# Fitting a nanobody to a bacterial hydrolase

Our starting design is a 118-residue nanobody that sits against a helix and neighbouring loops of an alpha/beta superfamily hydrolase from Gammaproteobacteria.

Target: MTTTVCFAHGKESGPWGRKISALADVARQRGLAVMSPDYRFTMDPDERVAHLLGQHLPPGDNLILVGSSMGGYVSAVASGTLRPRGLFLLAPAVDIPGYPGDTTPRAGLTEVVHGWHDTIIPPETVVGWAQRHTVRLHLVDSEHTLTDHIEWLCRAFDAFLTETGAGKA

Starting nanobody: QVQLQESGGGLVQAGGSLRLSCAASGTILSNYLNGWYRQAPGKERELVAGISRDGNTLYADSVKSRFTISRDNAKNTVYLQMNSLKPEDTAVYYCAALGAGRGILDYWGQGTQVTVSS

Every structure and outcome here comes from computation rather than measurement. Numbering is sequential along each chain, without any antibody scheme.

The binder's L33 in CDR1 and S52, N56 and L58 in CDR2 surround target F41. Binder R53 forms salt bridges with target D44 and E47. From CDR3, L98 rests on target A50 and A100 on target D46 and E47, while framework E44 hydrogen-bonds to target H56. This design is our first incumbent, the best so far, and each variant is built on the current incumbent.

## G101→Y/R102→Y

Gain, loss or no change from G101→Y/R102→Y? A large predicted loss. Originally, binder G101 grazes target D46, and R102 brushes the target's P100–D102 loop. With two tyrosines, the nanobody has no reliable placement. Perhaps CDR3 misses glycine's flexibility or the positive charge.

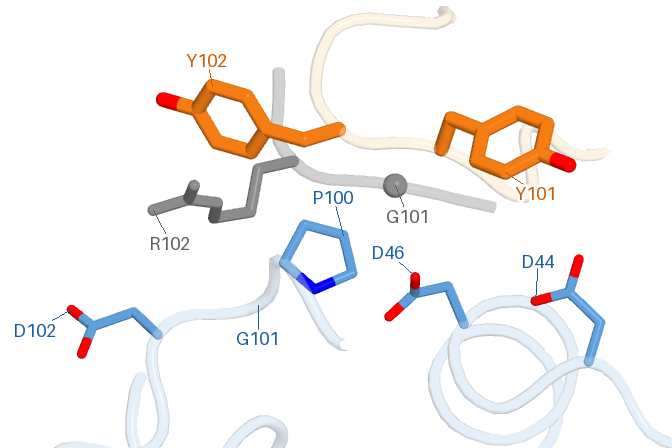
G101→Y/R102→Y near target D46 and P100–D102, with old side chains gray, new ones orange and target residues blue. The close-ups each come from a single predicted structure, whose polar contacts are dashed; the description keeps to bonds found in a majority of the models.

## T57→I/L58→R

Does T57→I/L58→R sacrifice binding strength? Yes, a great deal, by prediction. Binder T57 only skims target F41, but L58 lies against it. No convincing pose remains, plausibly because charged arginine replaces leucine's hydrophobic cover for the ring.

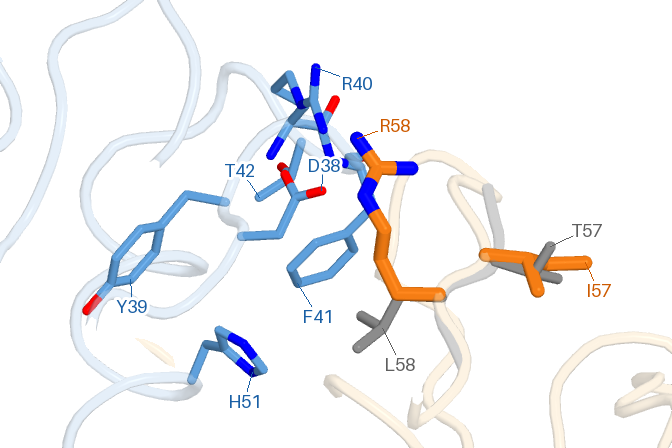
T57→I/L58→R overlaid on the incumbent's pose, near target F41 and H51.

## S52→E/N56→S

In what direction, if any, would S52→E/N56→S move predicted binding? Sharply downward. Binder S52 touches target F41, and N56 hydrogen-bonds to that residue's backbone. The variant's placement is uncertain: glutamate may crowd the ring, and serine may be too short for the bond.

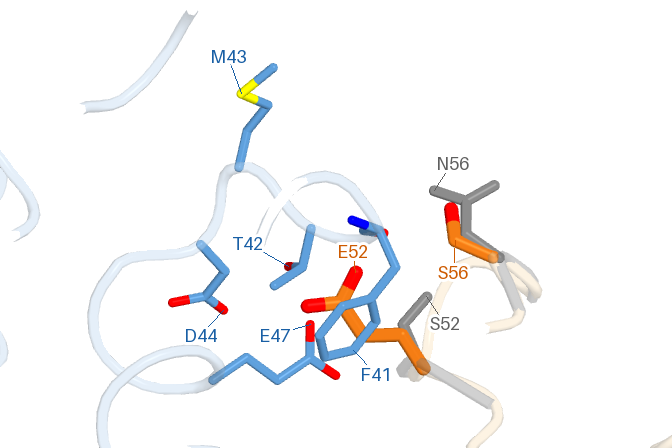
S52→E/N56→S on the incumbent's pose, near target F41, T42 and E47.

## G99→S/G101→Y

Could G99→S/G101→Y weaken the interaction? Yes, it is expected to. Binder S99 grazes target A50 as glycine does. Y101 now leans on target D46 and hydrogen-bonds to it, and binder A100 picks up target V49. These added contacts do not explain the loss.

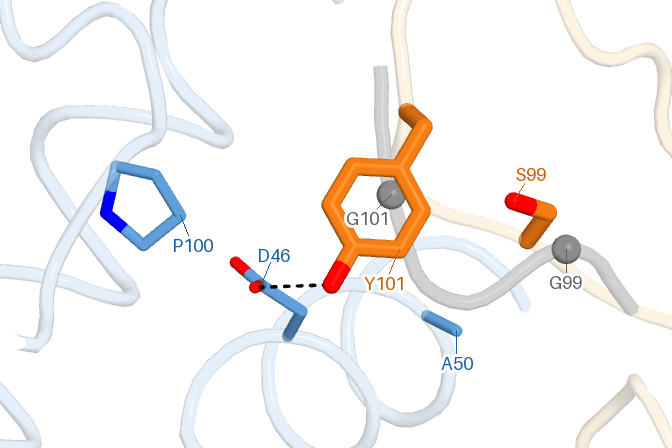
G99→S/G101→Y beside target D46, A50 and P100.

## N56→Y/G101→F

Do we gain, lose or break even with N56→Y/G101→F? We lose heavily in the prediction, and no dependable pose emerges. Bulky rings replace the amide that bonds to target F41's backbone and the glycine beside target D46. Either could be responsible.

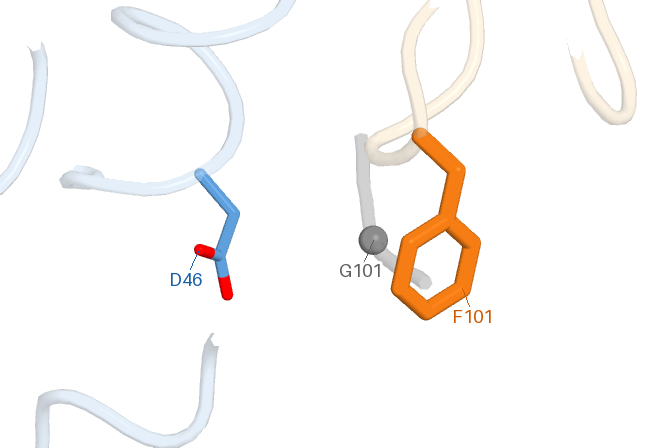
G101→F superimposed on the incumbent's pose, beside target D46.

## A100→L/R102→Y

Does A100→L/R102→Y give up binding strength? Yes, computed strength falls steeply. Binder L100 keeps alanine's contacts with target D46 and E47. Where R102 only brushes the surface, Y102 hydrogen-bonds to target D46 and rests on target P100. The contacts look favorable and leave the fall unexplained.

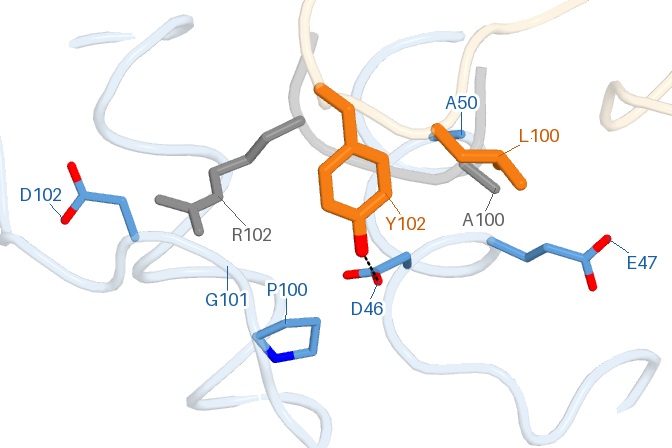
A100→L/R102→Y near target D46, E47 and P100.

## N56→L/R102→Y

Which way, if at all, would N56→L/R102→Y move modelled binding? Far downward, with no trustworthy placement. Leucine is about asparagine's size, but its side chain cannot hydrogen-bond to target F41's backbone. That may matter, although the tyrosine replacing R102 near target D102 also appears in earlier losses.

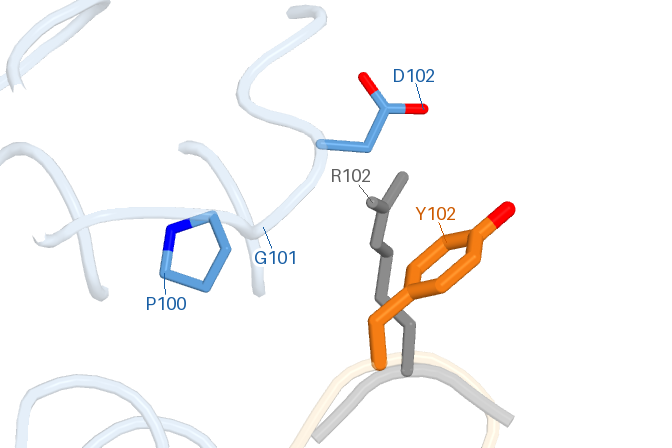
R102→Y on the incumbent's pose, beside target P100, G101 and D102.

## Y32→F/R102→K

Could Y32→F/R102→K weaken the interaction? Unlikely; it is predicted to strengthen it. Binder position 32 loses a hydroxyl and has no lasting target contact before or after. K102 keeps the positive charge but grazes only D102 of the target's P100–D102 loop. Such faint contacts explain little, and neither substitution can take sole credit. This variant becomes the incumbent, and both substitutions carry forward.

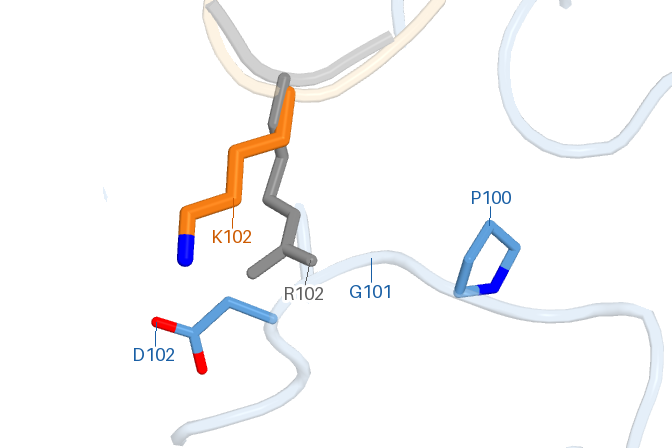
R102→K beside target P100, G101 and D102.

## L33→T/N56→W

Gain, loss or no change from L33→T/N56→W? A severe computed loss. In the incumbent, L33 nestles among target F41, E47, A50 and H51, while N56 both touches and bonds to target F41. The pose becomes uncertain, perhaps because threonine underfills leucine's space or tryptophan cannot reproduce asparagine's bond.

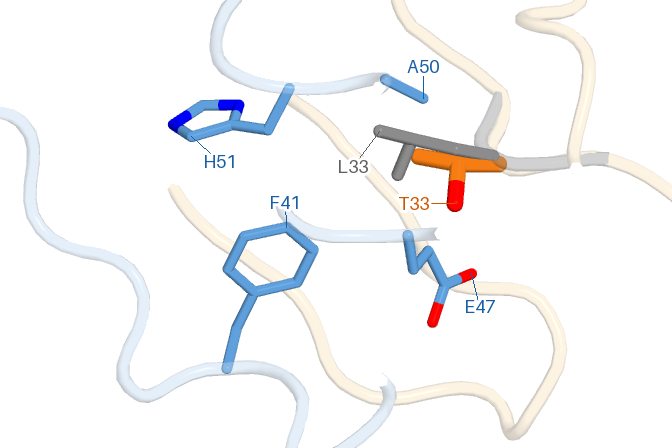
L33→T overlaid on the incumbent's pose, among target F41, E47, A50 and H51.

## R53→A/G101→N

Does R53→A/G101→N sacrifice binding strength? Yes, the predicted cost is large. Binder A53 retains the backbone hydrogen bond with target E47 but loses both salt bridges, and binder A100 also slips off E47. N101 newly meets target V49 and V77, which apparently cannot make up for the missing charge pairing.

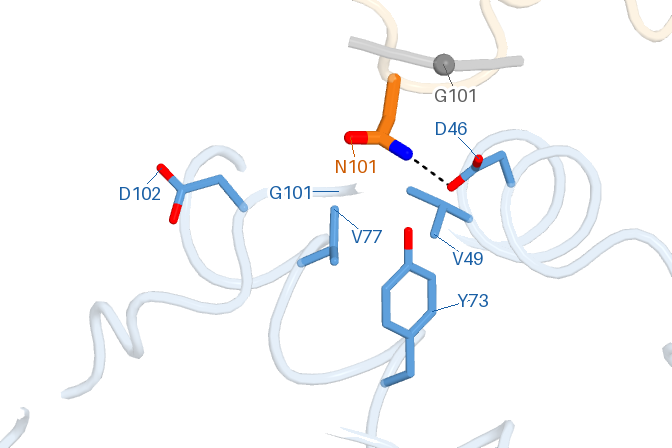
G101→N near target D46, V49 and V77.

## L33→H/R53→K

In what direction, if any, would L33→H/R53→K move expected affinity? Steeply downward, leaving no credible pose. Histidine brings polarity to leucine's seat between target F41 and the helix. Lysine stays positive but lacks arginine's broad guanidinium group, which may be what spans target D44 and E47.

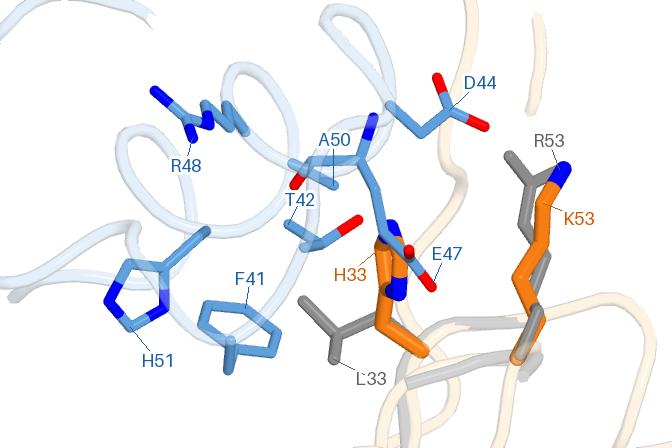
L33→H/R53→K on the incumbent's pose, near target F41, D44, E47 and H51.

## S52→H/R53→H

Could S52→H/R53→H loosen the interaction? Yes, greatly, according to the prediction, which cannot place the nanobody reliably. Histidine may be too bulky for serine's spot against target F41. Being mostly neutral, it is also probably a poor partner for target D44 and E47.

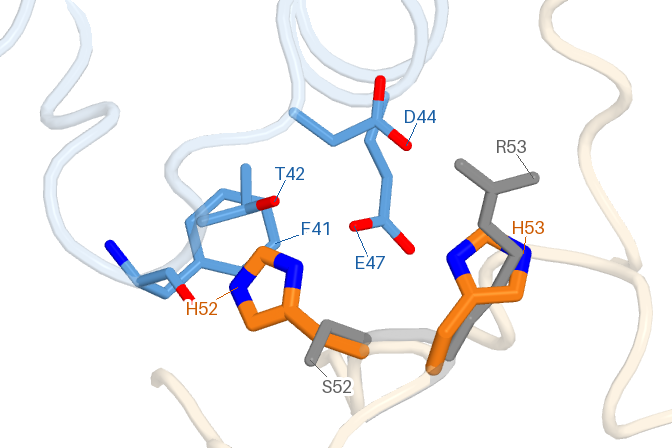
S52→H/R53→H on the incumbent's pose, near target F41, D44 and E47.

## R53→K/K102→R

Is R53→K/K102→R a gain, a loss or neither? A large modelled loss, despite unchanged net charge. Binder K53 keeps the salt bridge to target D44 but not the one to E47. Binder A100 trades target E47 for V49, and the restored R102 settles against target G101. Arginine's shape may matter at 53, though this variant also undoes one of the incumbent's substitutions.

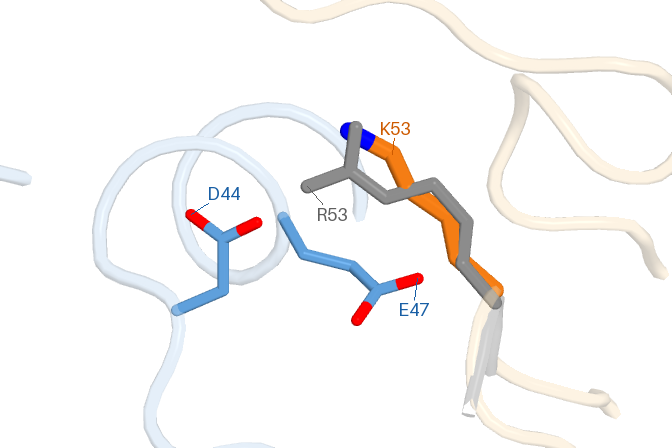
R53→K beside target D44 and E47.

## S52→G/N56→I

Does S52→G/N56→I cost binding strength? Yes, predicted strength drops sharply, and the pose is unresolved. Glycine removes the small side chain touching target F41, and isoleucine removes the amide bonded to its backbone. Together they probably loosen CDR2's hold there.

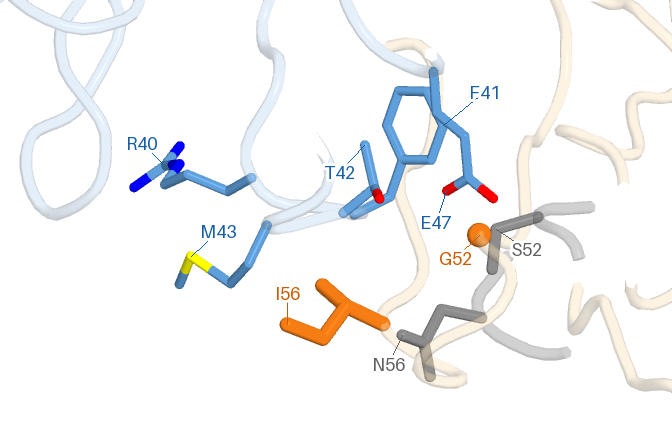
S52→G/N56→I near target R40, F41 and T42.

## R53→Y/G99→D

Where would R53→Y/G99→D take computed binding? Far downward, without a dependable placement. Tyrosine cannot form R53's salt bridges, and aspartate adds negative charge where glycine skims target A50. Both plausibly sit badly with an acidic surface.

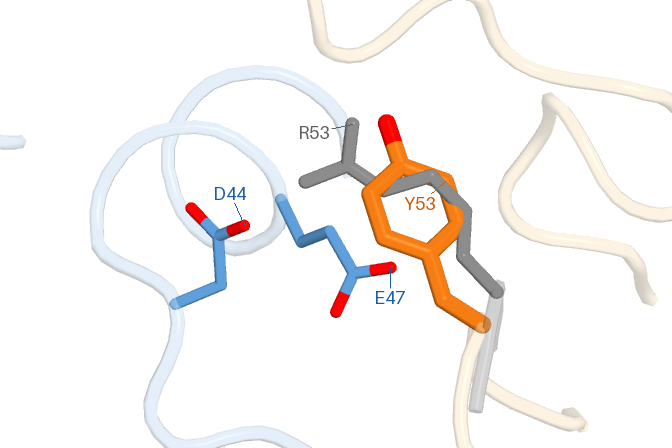
R53→Y beside target D44 and E47.

## G99→R/L105→E

Could G99→R/L105→E weaken the interaction? Unlikely; predicted binding improves. Binder position 99 still only grazes target A50, and 105 still has no persistent contact. Their neighbours change: binder A100 exchanges target E47 for V49, and binder I104 gains target L53. CDR3 may be settling onto the helix's hydrophobic side chains, though we cannot credit either substitution alone. Both carry forward in the new incumbent.

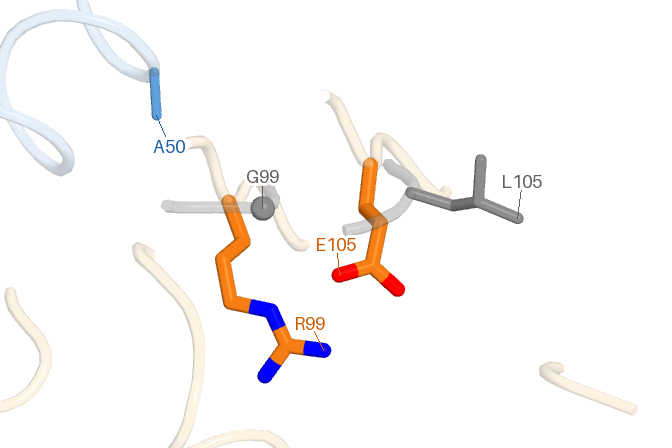
G99→R/L105→E with target A50.

## A100→R/I104→F

Gain, loss or no change from A100→R/I104→F? A predicted loss. Binder R100 gives up alanine's contact with target D46 and stretches over target V49, A50 and L53. F104 loses isoleucine's hold on target L53 and finds no stable partner. The smaller aliphatic pair may fit this patch better.

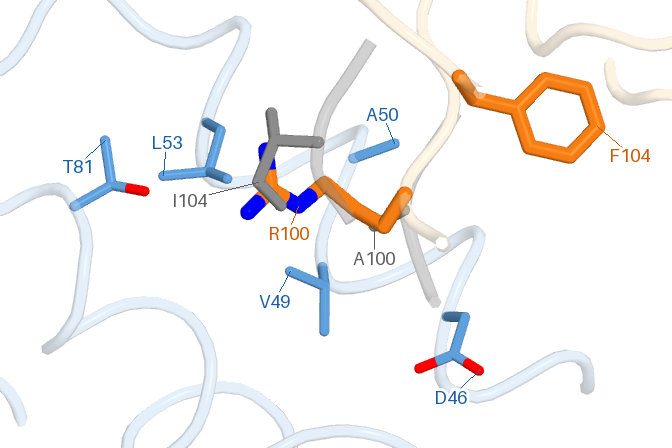
A100→R/I104→F near target D46, V49, A50 and L53.

## Y32→F/G99→R/R102→K/L105→E

The best design overall carries these four substitutions. It is predicted to bind far better than the start, through a confidently modelled interface.

Final nanobody: QVQLQESGGGLVQAGGSLRLSCAASGTILSNFLNGWYRQAPGKERELVAGISRDGNTLYADSVKSRFTISRDNAKNTVYLQMNSLKPEDTAVYYCAALRAGKGIEDYWGQGTQVTVSS

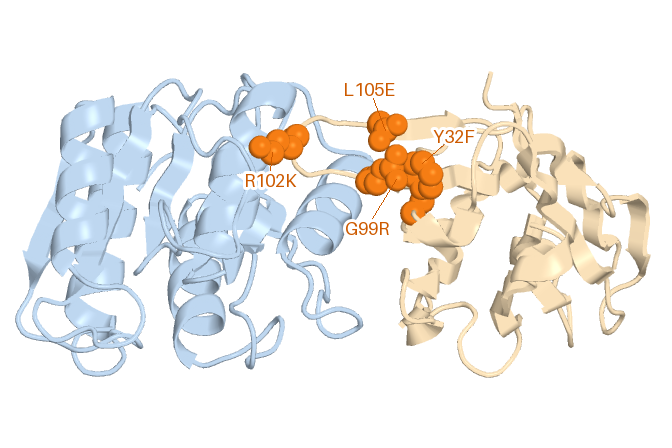
The final complex, with the target pale blue, the binder pale orange and side chains changed from the start as orange spheres.

So what does this target want? The predictions favor a close fit around target F41: hydrophobic leucines at binder 33 and 58, a small serine at 52, and asparagine at 56 for the backbone bond. They favor arginine at binder 53, which in the final model keeps a salt bridge to target D44 and a backbone hydrogen bond with target E47. Binder A100 and I104 supply aliphatic contacts to target V49 and L53, while framework Y37 and E44 rest on target G54 and H56.

The predicted gains come from paired substitutions at positions that hardly meet the target. Since no substitution is tried alone, the cautions are inferences: the predictions favor keeping glycine at binder 101, and avoiding tyrosine at 102, replacement of R53, and added bulk or charge around target F41.